# Substitution trials on a nanobody against a VOC domain protein

Target, a VOC domain-containing protein from Enterocloster bolteae: MKEGSGLHHVALNVPDINKKMNLFKNVFGMAVTEIDGPDECPRQVWFDGGIQLISHPEDKGCSIAHIALTSRELKNYVTASEEFGADTLPRGENWLHFPDRLVIELMCEAENRSEVKSGQ

Starting nanobody, numbered sequentially along the chain: QVQLQESGGGLVQAGDSLRLSCAASGRYVDLYDLGWFRQAPGKEREFVAGISWDGDSTHYADFVKGRFTISRDNVKNTVYLQMNSLKPEDTAVYYCAAVVGVSLRYATDEDAYWGQGTQVTVSS

Predicted starting complex, target first:
């Protein structure tokens, strides 16, 4: 078993989600795996290449919303992260908010499961 | 964990002004984006206004049309909604919300800490 976490995805706040979705699909060749919201104006989009887009039309540029990490030691990492000032967020105990505004989603590694649950 | 408490609601006449307040407390509360939603009877909760954690960015729903102004006091950790030129259509329960890492405009119930709400009633 791996001893450390792996990167699962990076979530980006984007002002024009349709334009950015087309960039990752048509230029970088990533497949959409899930859409949240109306087809023509999604709230969020996930790609198989490890990109999540979050619509933030009020922003003037892109920014990182959160980083999702895989782990087989989820509870241990939540506990250990408290030493670095982590606080949990409303979405769940696996969502960590740090004093420098870093947000980490911890995802359990899926082994032979029919579905990987999407992170938000 | 963040706690939010709204105040300042009431019954007013069309054309009047109200100022809503939301006191935020808890761990890292100064790092949260804060905002206001509203819910009229029989309707879905809708975004009204938001302000970034540092106060540099504000956002408004289209229906606001310059009538409302959001601001925050980072010393008191309080967000305000100044509502001018109130209309009967503004009648609703107004909720304060706190998020980090997600957009306020599209926040779901699970994304945010929520207050209990304050009633605003605008009579014609």
């Amino acid at each position: 078993m791996k001893e450390g976490s792996g990167l699962h995805h990076v979530a980006l706040n984007v002002p024009d989600i349709n334009k950015k979705m087309n960039l990752f699909k048509n230029v970088f060749g990533m497949a959409v795996t899930e859409i949240d919201g109306p087809d023509e104006c999604p709230r969020q989009v996930w790609f198989d290449g490890g990109i999540q887009l979050i619509s933030h039309p009020e922003d003037k540029g892109c920014s990182i919303a959160h980083i999702a990490l895989t782990s087989r030691e989820l509870k241990n990492y939540v506990t250990a992260s408290e030493e670095f000032g982590a606080d949990t967020l409303p979405r769940g105990e696996n969502w960590l908010h740090f004093p420098d505004r870093l947000v980490i989603e911890l995802m359990c590694e899926a082994e032979n499961r029919s579905e990987v649950k999407s992170g938000q | 964990q963040v706690q939010l408490q709204e105040s300042g609601g009431g019954l007013v006449q069309a054309g009047d002004s109200l100022r809503l307040s939301c006191a935020a407390s808890g761990r890292y509360v100064d790092l949260y984006d804060l905002g206001w939603f509203r819910q009229a009877p029989g309707k879905e909760r809708e975004f009204v206004a938001g302000i970034s954690w540092d106060g540099d960015s504000t956002h408004y729903a289209d229906f606001v049309k310059g009538r409302f102004t959001i601001s925050r006091d980072n010393v008191k950790n309080t967000v305000y909604l100044q509502m001018n030129s109130l209309k009967p259509e503004d009648t609703a329960v107004y909720y304060c919300a706190a998020v980090v890492g997600v957009s306020l405009r599209y926040a779901t119930d699970e994304d945010a800490y929520w207050g209990q709400g304050t009633q605003v009633t605008v009579s014609s």

The effect of each sequence change was inferred from modelling, so structures and outcomes alike were computed rather than measured.

## Trial 1: R105L+Y113L

Carrying R105L+Y113L, the binder was predicted to bind far worse than the starting design, which remained the current lead. In CDR3, R105 had formed a salt bridge with target E58, while Y113 had hydrogen-bonded to the target's T88 backbone and rested against its P90. Leucine can supply neither charge nor a side-chain hydrogen bond, which may explain the loss, but the variant could not be placed reliably enough to read new contacts.

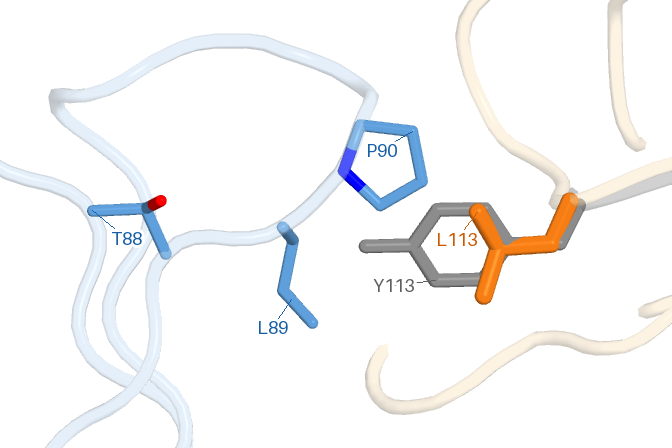
Binder Y113L near target T88, L89 and P90, with the old side chain gray, the new one orange and target residues blue. Throughout, dashed lines are the polar contacts of just the one model drawn; a bond that most other predictions lack is treated as absent in the text.

## Trial 2: G101N+Y106F

The predicted effect of G101N+Y106F on affinity was strongly beneficial, and the pair entered the current lead. Binder G101, in CDR3, had only grazed the target. Asparagine there hydrogen-bonded to target R101 and to the backbones of target A65 and R101, packed against A65 and V103, and reached N13 through its own backbone. An amide both donates and accepts hydrogen bonds, which suits exposed backbone. Binder F106 kept the tyrosine's contacts with target S55 and P57 but lost R43. The asparagine seemed the likelier contributor, though it was not tested alone.

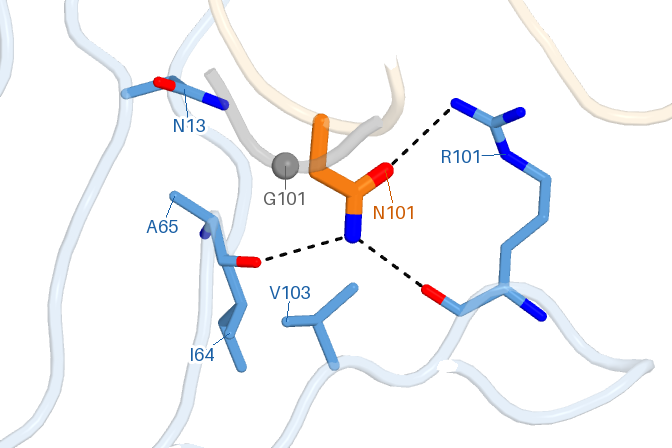
Binder G101N among target N13, I64, A65, R101 and V103.

## Trial 3: N101S+V102G

For the N101S+V102G variant, binding probably deteriorated sharply, and the current lead stayed. Binder S101 still bonded to the target's A65 backbone but lost the links to target N13 and R101, perhaps because a short hydroxyl spans less than an amide. Next door, glycine made only glancing contact, as valine had, and may have loosened CDR3.

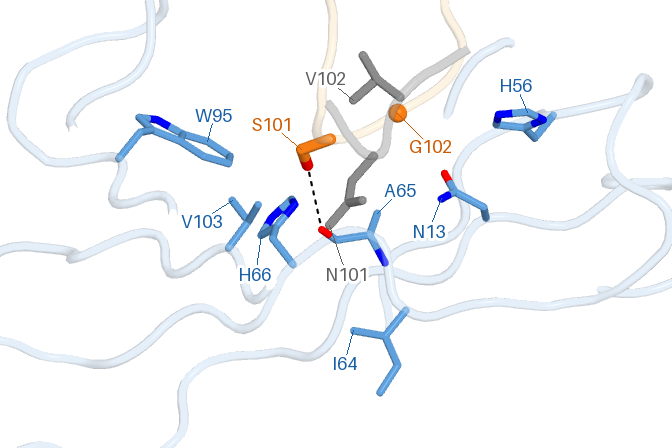
Binder N101S+V102G near target N13, H56, A65 and V103.

## Trial 4: L31D+S103P

With L31D+S103P, modelled binding improved over the current lead, and both substitutions were carried forward. In CDR1, L31 had lain against target H97, P99 and R101. Aspartate gave up P99 but hydrogen-bonded to H97 and the R101 backbone, suggesting that this patch suited a short hydrogen-bond acceptor.

In CDR3, proline lost the serine's hydrogen bond to target E58, kept its contact with H56 and added I54. Its ring offered a nonpolar surface and may have stiffened the loop. Binder R105 also regained its salt bridge with target E58.

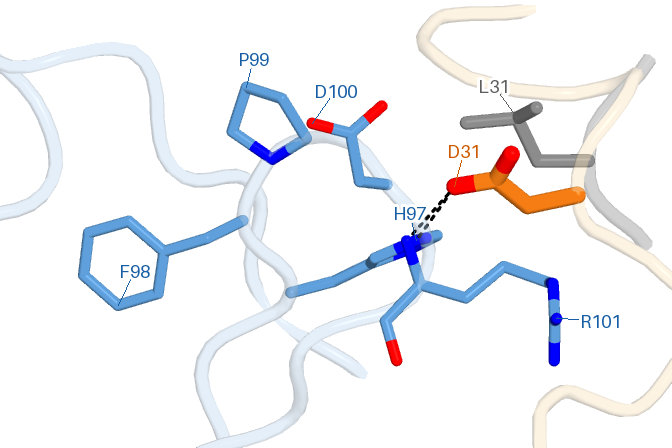
Binder L31D beside target H97, P99 and R101.

## Trial 5: Y32Q+A112D

No effect on affinity was expected from Y32Q+A112D, and the current lead was kept. Binder Y32, in CDR1, had packed against and hydrogen-bonded to target H97, which glutamine scarcely reached. In CDR3, A112 had only brushed target P90, whereas aspartate formed a salt bridge with target R91. However, binder D111 and E110 lost their own bonds to that arginine, so the new bridge appeared to replace an interaction rather than add one.

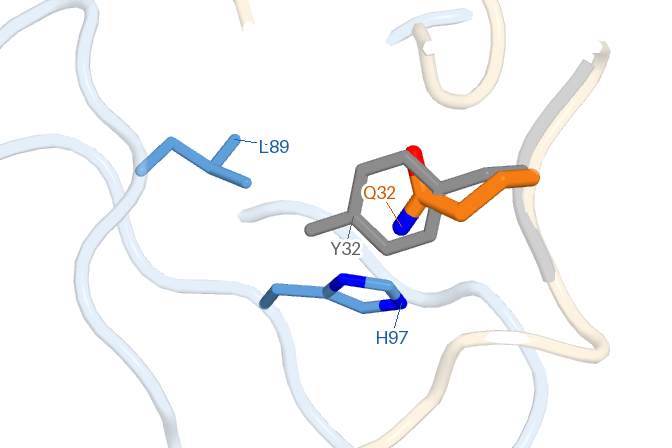
Binder Y32Q near target L89 and H97.

## Trial 6: V102W+Y113D

For V102W+Y113D, predicted binding improved, and this variant became the current lead. Binder V102 had made little contact, but tryptophan reached target Q44, I54 and R91. A broad indole can cover both a hydrophobic side chain and the flat ends of glutamine and arginine, a plausible source of the gain.

Binder D113 stayed against target P90 without the tyrosine's bond to the T88 backbone. The binder's framework residue Q1 now made a backbone-to-backbone bond with target T88 and packed against L89 and P90, possibly compensating.

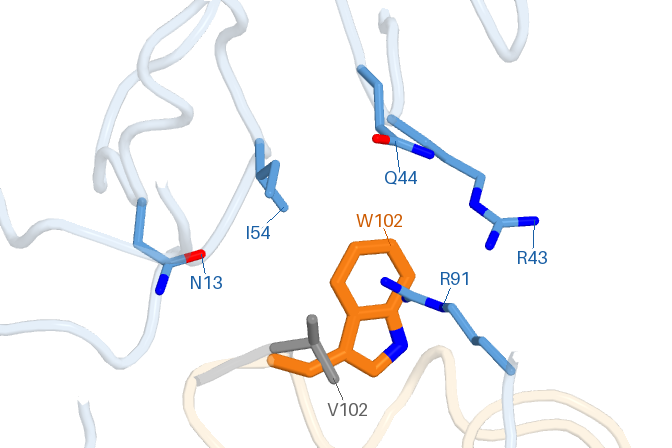
Binder V102W with target Q44, I54 and R91.

## Trial 7: Y28N+N101S

Carrying Y28N+N101S, the binder was predicted to bind less well than the current lead and was set aside. In CDR1, Y28 had hydrogen-bonded to the target's G85 backbone and spread across G85, D87, H97 and P99. Asparagine held no lasting contact there. Binder S101 still bonded to target N13 and R101 but lacked the amide's bonds to the A65 and R101 backbones. Either loss could have mattered.

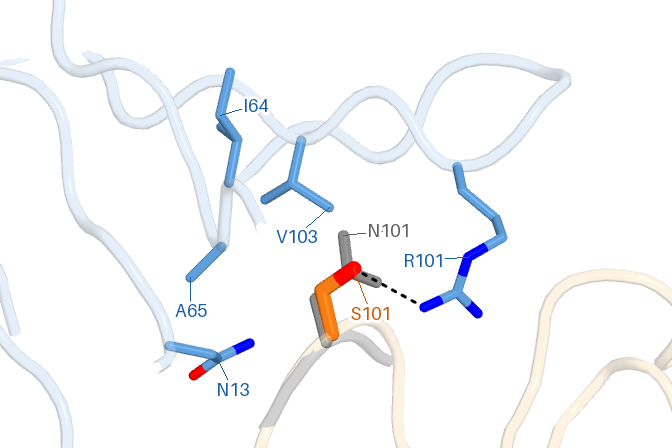
Binder N101S near target N13, A65, R101 and V103.

## Trial 8: N101G+W102T

The computed effect of N101G+W102T on affinity was detrimental, leaving the current lead in place. Glycine at binder position 101 lost the hydrogen bonds to target N13, A65 and R101. Threonine, far smaller than tryptophan, no longer reached target Q44, I54 or R91. Polar anchoring and aromatic packing vanished together, so their costs could not be separated.

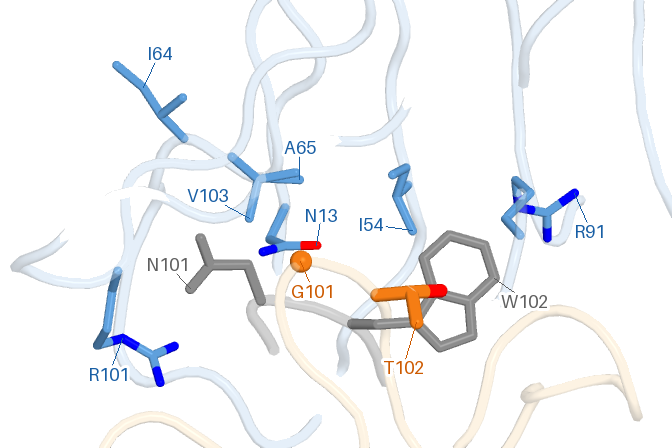
Binder N101G+W102T near target N13, I54, A65, R91 and R101.

## Trial 9: Y28R+R105N

For the Y28R+R105N variant, binding probably deteriorated, and neither substitution was kept. Binder R28 found no stable partner, even though the tyrosine had lain against acidic target D87. Neighbouring binder R27 moved from the target's G85 and A86 backbones to H97. Binder N105, shorter than arginine and uncharged, lost the salt bridge with target E58. Weaker anchoring in both loops was a reasonable explanation.

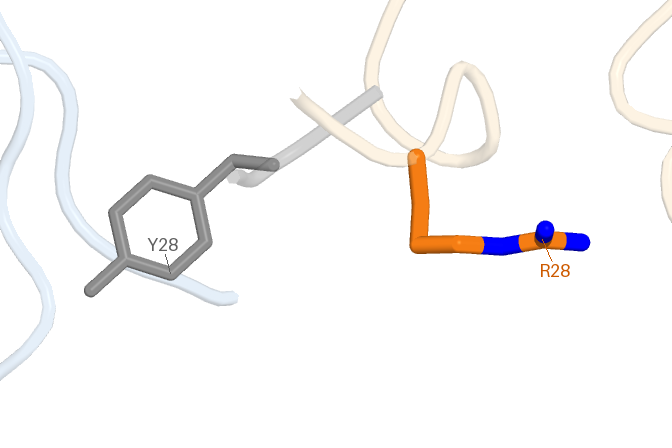
Binder Y28R, with the old binder laid onto the new pose and no target residue close enough to be drawn.

## Trial 10: D31S+D111P

With D31S+D111P, modelled binding fell far below that of the current lead, which was retained. Binder D31 had bonded to target H97 and the R101 backbone, while binder D111, in CDR3, had only skimmed target P90 and R91. Serine removed a carboxylate and proline may have distorted the loop, but the predicted complex was too uncertain to support either explanation with contacts.

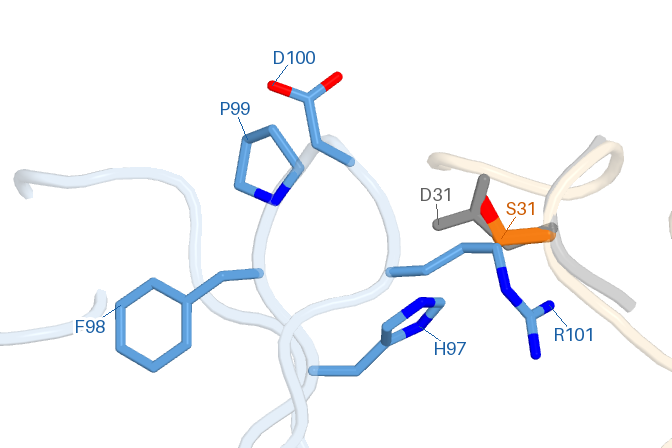
Binder D31S near target H97, P99 and R101.

## Trial 11: P103G+D111N

P103G+D111N was expected to be detrimental to affinity and was not adopted. Binder P103 had fitted against target I54 and H56, whereas glycine left only a faint contact with H56. Binder N111 packed against target R91 more than the aspartate had. That gain apparently did not offset the loss of the proline's surface, its rigidity or the charge at 111.

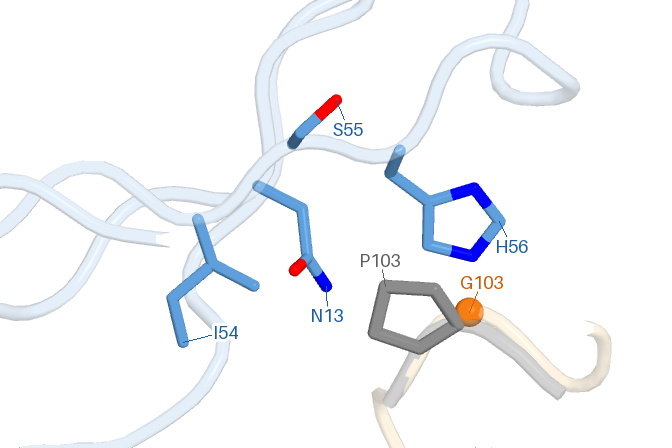
Binder P103G beside target I54, S55 and H56.

## Trial 12: Y28N+D113Y

For Y28N+D113Y, binding probably persisted about unchanged, so the current lead stood. Unlike in trial 7, binder N28 engaged the target, bonding to the G85 and H97 backbones and packing against H97 and P99. An aromatic ring at 28 therefore did not seem essential if that patch stayed occupied. Binder Y113 recovered its bond to the target's T88 backbone, while binder Q1 lost its contacts with target T88, L89 and P90. The two binder residues appeared to be alternative partners for one stretch.

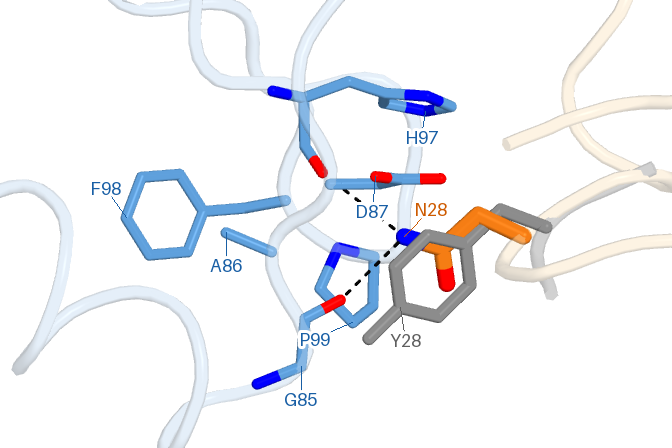
Binder Y28N with target G85, D87, H97 and P99.

## Trial 13: W102P+P103R

Carrying W102P+P103R, the binder was predicted to be greatly impaired relative to the current lead and was discarded. Proline at 102 lost the tryptophan's packing against target Q44, I54 and R91. Arginine at 103 kept target H56 and gained a salt bridge with D59, but gave up I54. Binder N101 also lost its backbone bond to target N13. One new charge pair seemed a poor exchange for this snug CDR3 fit.

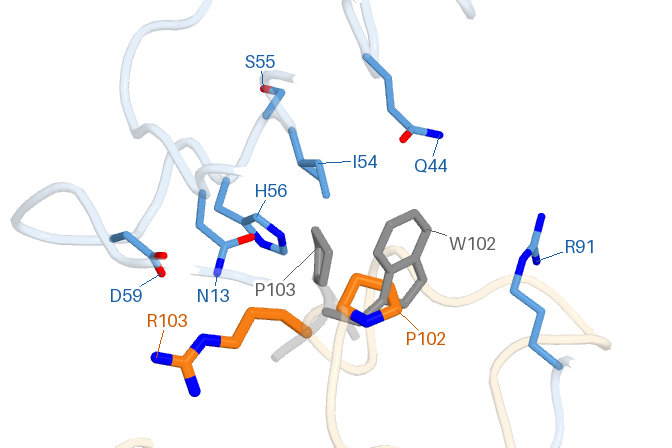
Binder W102P+P103R near target Q44, I54, H56, D59 and R91.

## Trial 14: Y28D+D31P

The predicted effect of Y28D+D31P on affinity was detrimental, and the current lead was unchanged. Binder D28 kept none of the tyrosine's contacts, possibly because target D87 repelled it. Binder P31 made a backbone hydrogen bond to target R101 but lost the aspartate's side-chain bonds and its packing against H97 and R101. CDR1 was left with much less hold on the target.

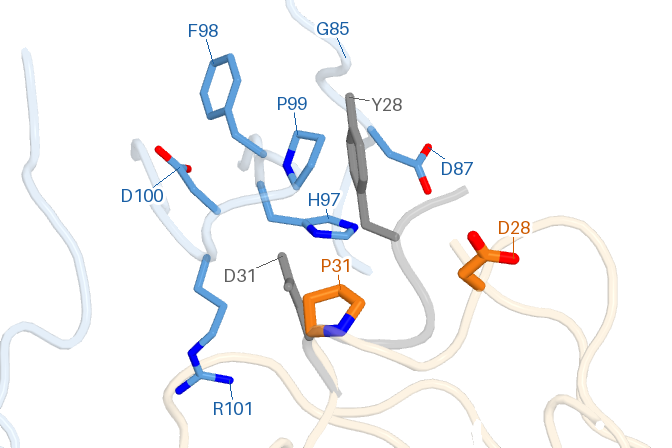
Binder Y28D+D31P near target G85, D87, H97, P99 and R101.

## Trial 15: Y32G+R105K

For the Y32G+R105K variant, binding probably deteriorated, and the pair was dropped. Glycine removed the binder's ring from target H97, and binder R27 lost its bonds to the target's G85 and A86 backbones. Binder K105 kept a positive charge yet hardly met target E58. Arginine's longer reach and forked guanidinium may suit that glutamate better, though the CDR1 losses could also explain the decline.

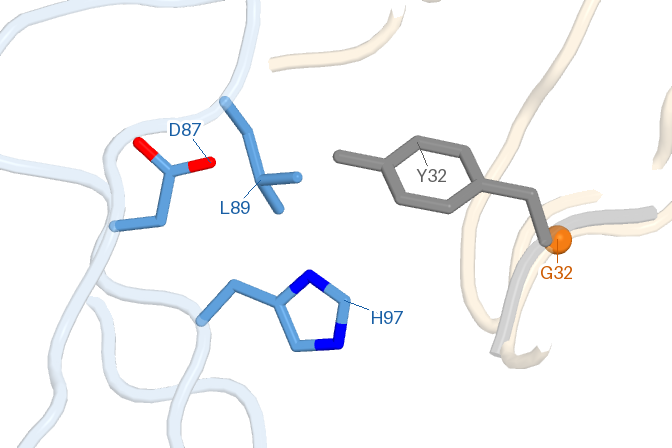
Binder Y32G near target D87, L89 and H97.

## Trial 16: N101P+F106L

With N101P+F106L, modelled binding was far weaker than for the current lead, and neither substitution was kept. Binder P101 packed against target A65, H66, W95 and V103 but, lacking both a side-chain amide and a backbone NH, made none of the asparagine's hydrogen bonds. Binder L106 contacted target R43, where phenylalanine had only grazed S55. The added packing apparently could not replace the polar network.

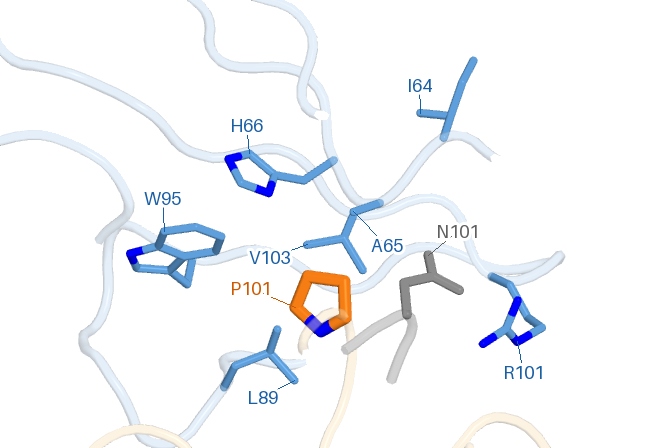
Binder N101P among target A65, H66, W95, R101 and V103.

## The final design

The best design came from trial 6 and carried L31D+G101N+V102W+S103P+Y106F+Y113D. It had a confidently modelled interface and was predicted to bind far better than the start.

Final sequence: QVQLQESGGGLVQAGDSLRLSCAASGRYVDDYDLGWFRQAPGKEREFVAGISWDGDSTHYADFVKGRFTISRDNVKNTVYLQMNSLKPEDTAVYYCAAVVNWPLRFATDEDADWGQGTQVTVSS

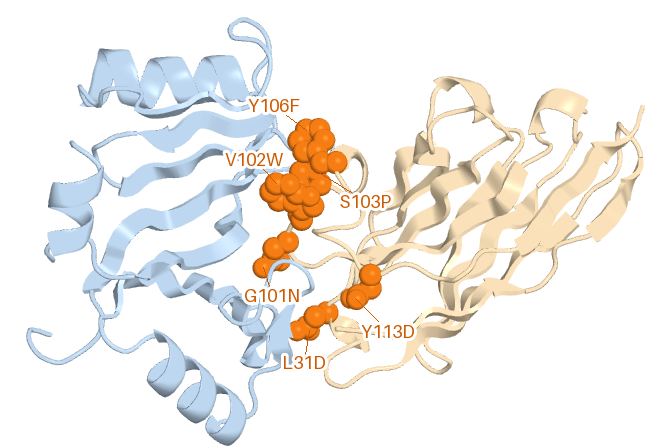
The whole final complex, with the target pale blue, the binder pale orange and side chains that differ from the start as orange spheres.

## What this target wants from a binder

Every trial paired two substitutions, so preferences at single positions remained inferences. In CDR3, the predictions favored an amide at binder position 101 for target N13, A65 and R101, a large aromatic at 102 for target Q44, I54 and R91, proline at 103 for target I54 and H56, and arginine at 105 for target E58.

In CDR1, they favored aspartate at 31 for target H97 and the R101 backbone, and a residue at 28 that bonded to the target's G85 backbone while covering H97 and P99. Tyrosine did this more consistently than asparagine. Binder Y32 added packing against target H97, although glutamine was tolerated in one pairing. The target's T88 to P90 stretch was served by either binder Q1 or Y113.

The predictions disfavored variants with glycine, serine or proline at binder position 101, small residues in place of W102, charged residues at 28, or replacements for D31, P103 or R105. New salt bridges brought no predicted gain when they came at the expense of existing hydrogen bonds or close packing.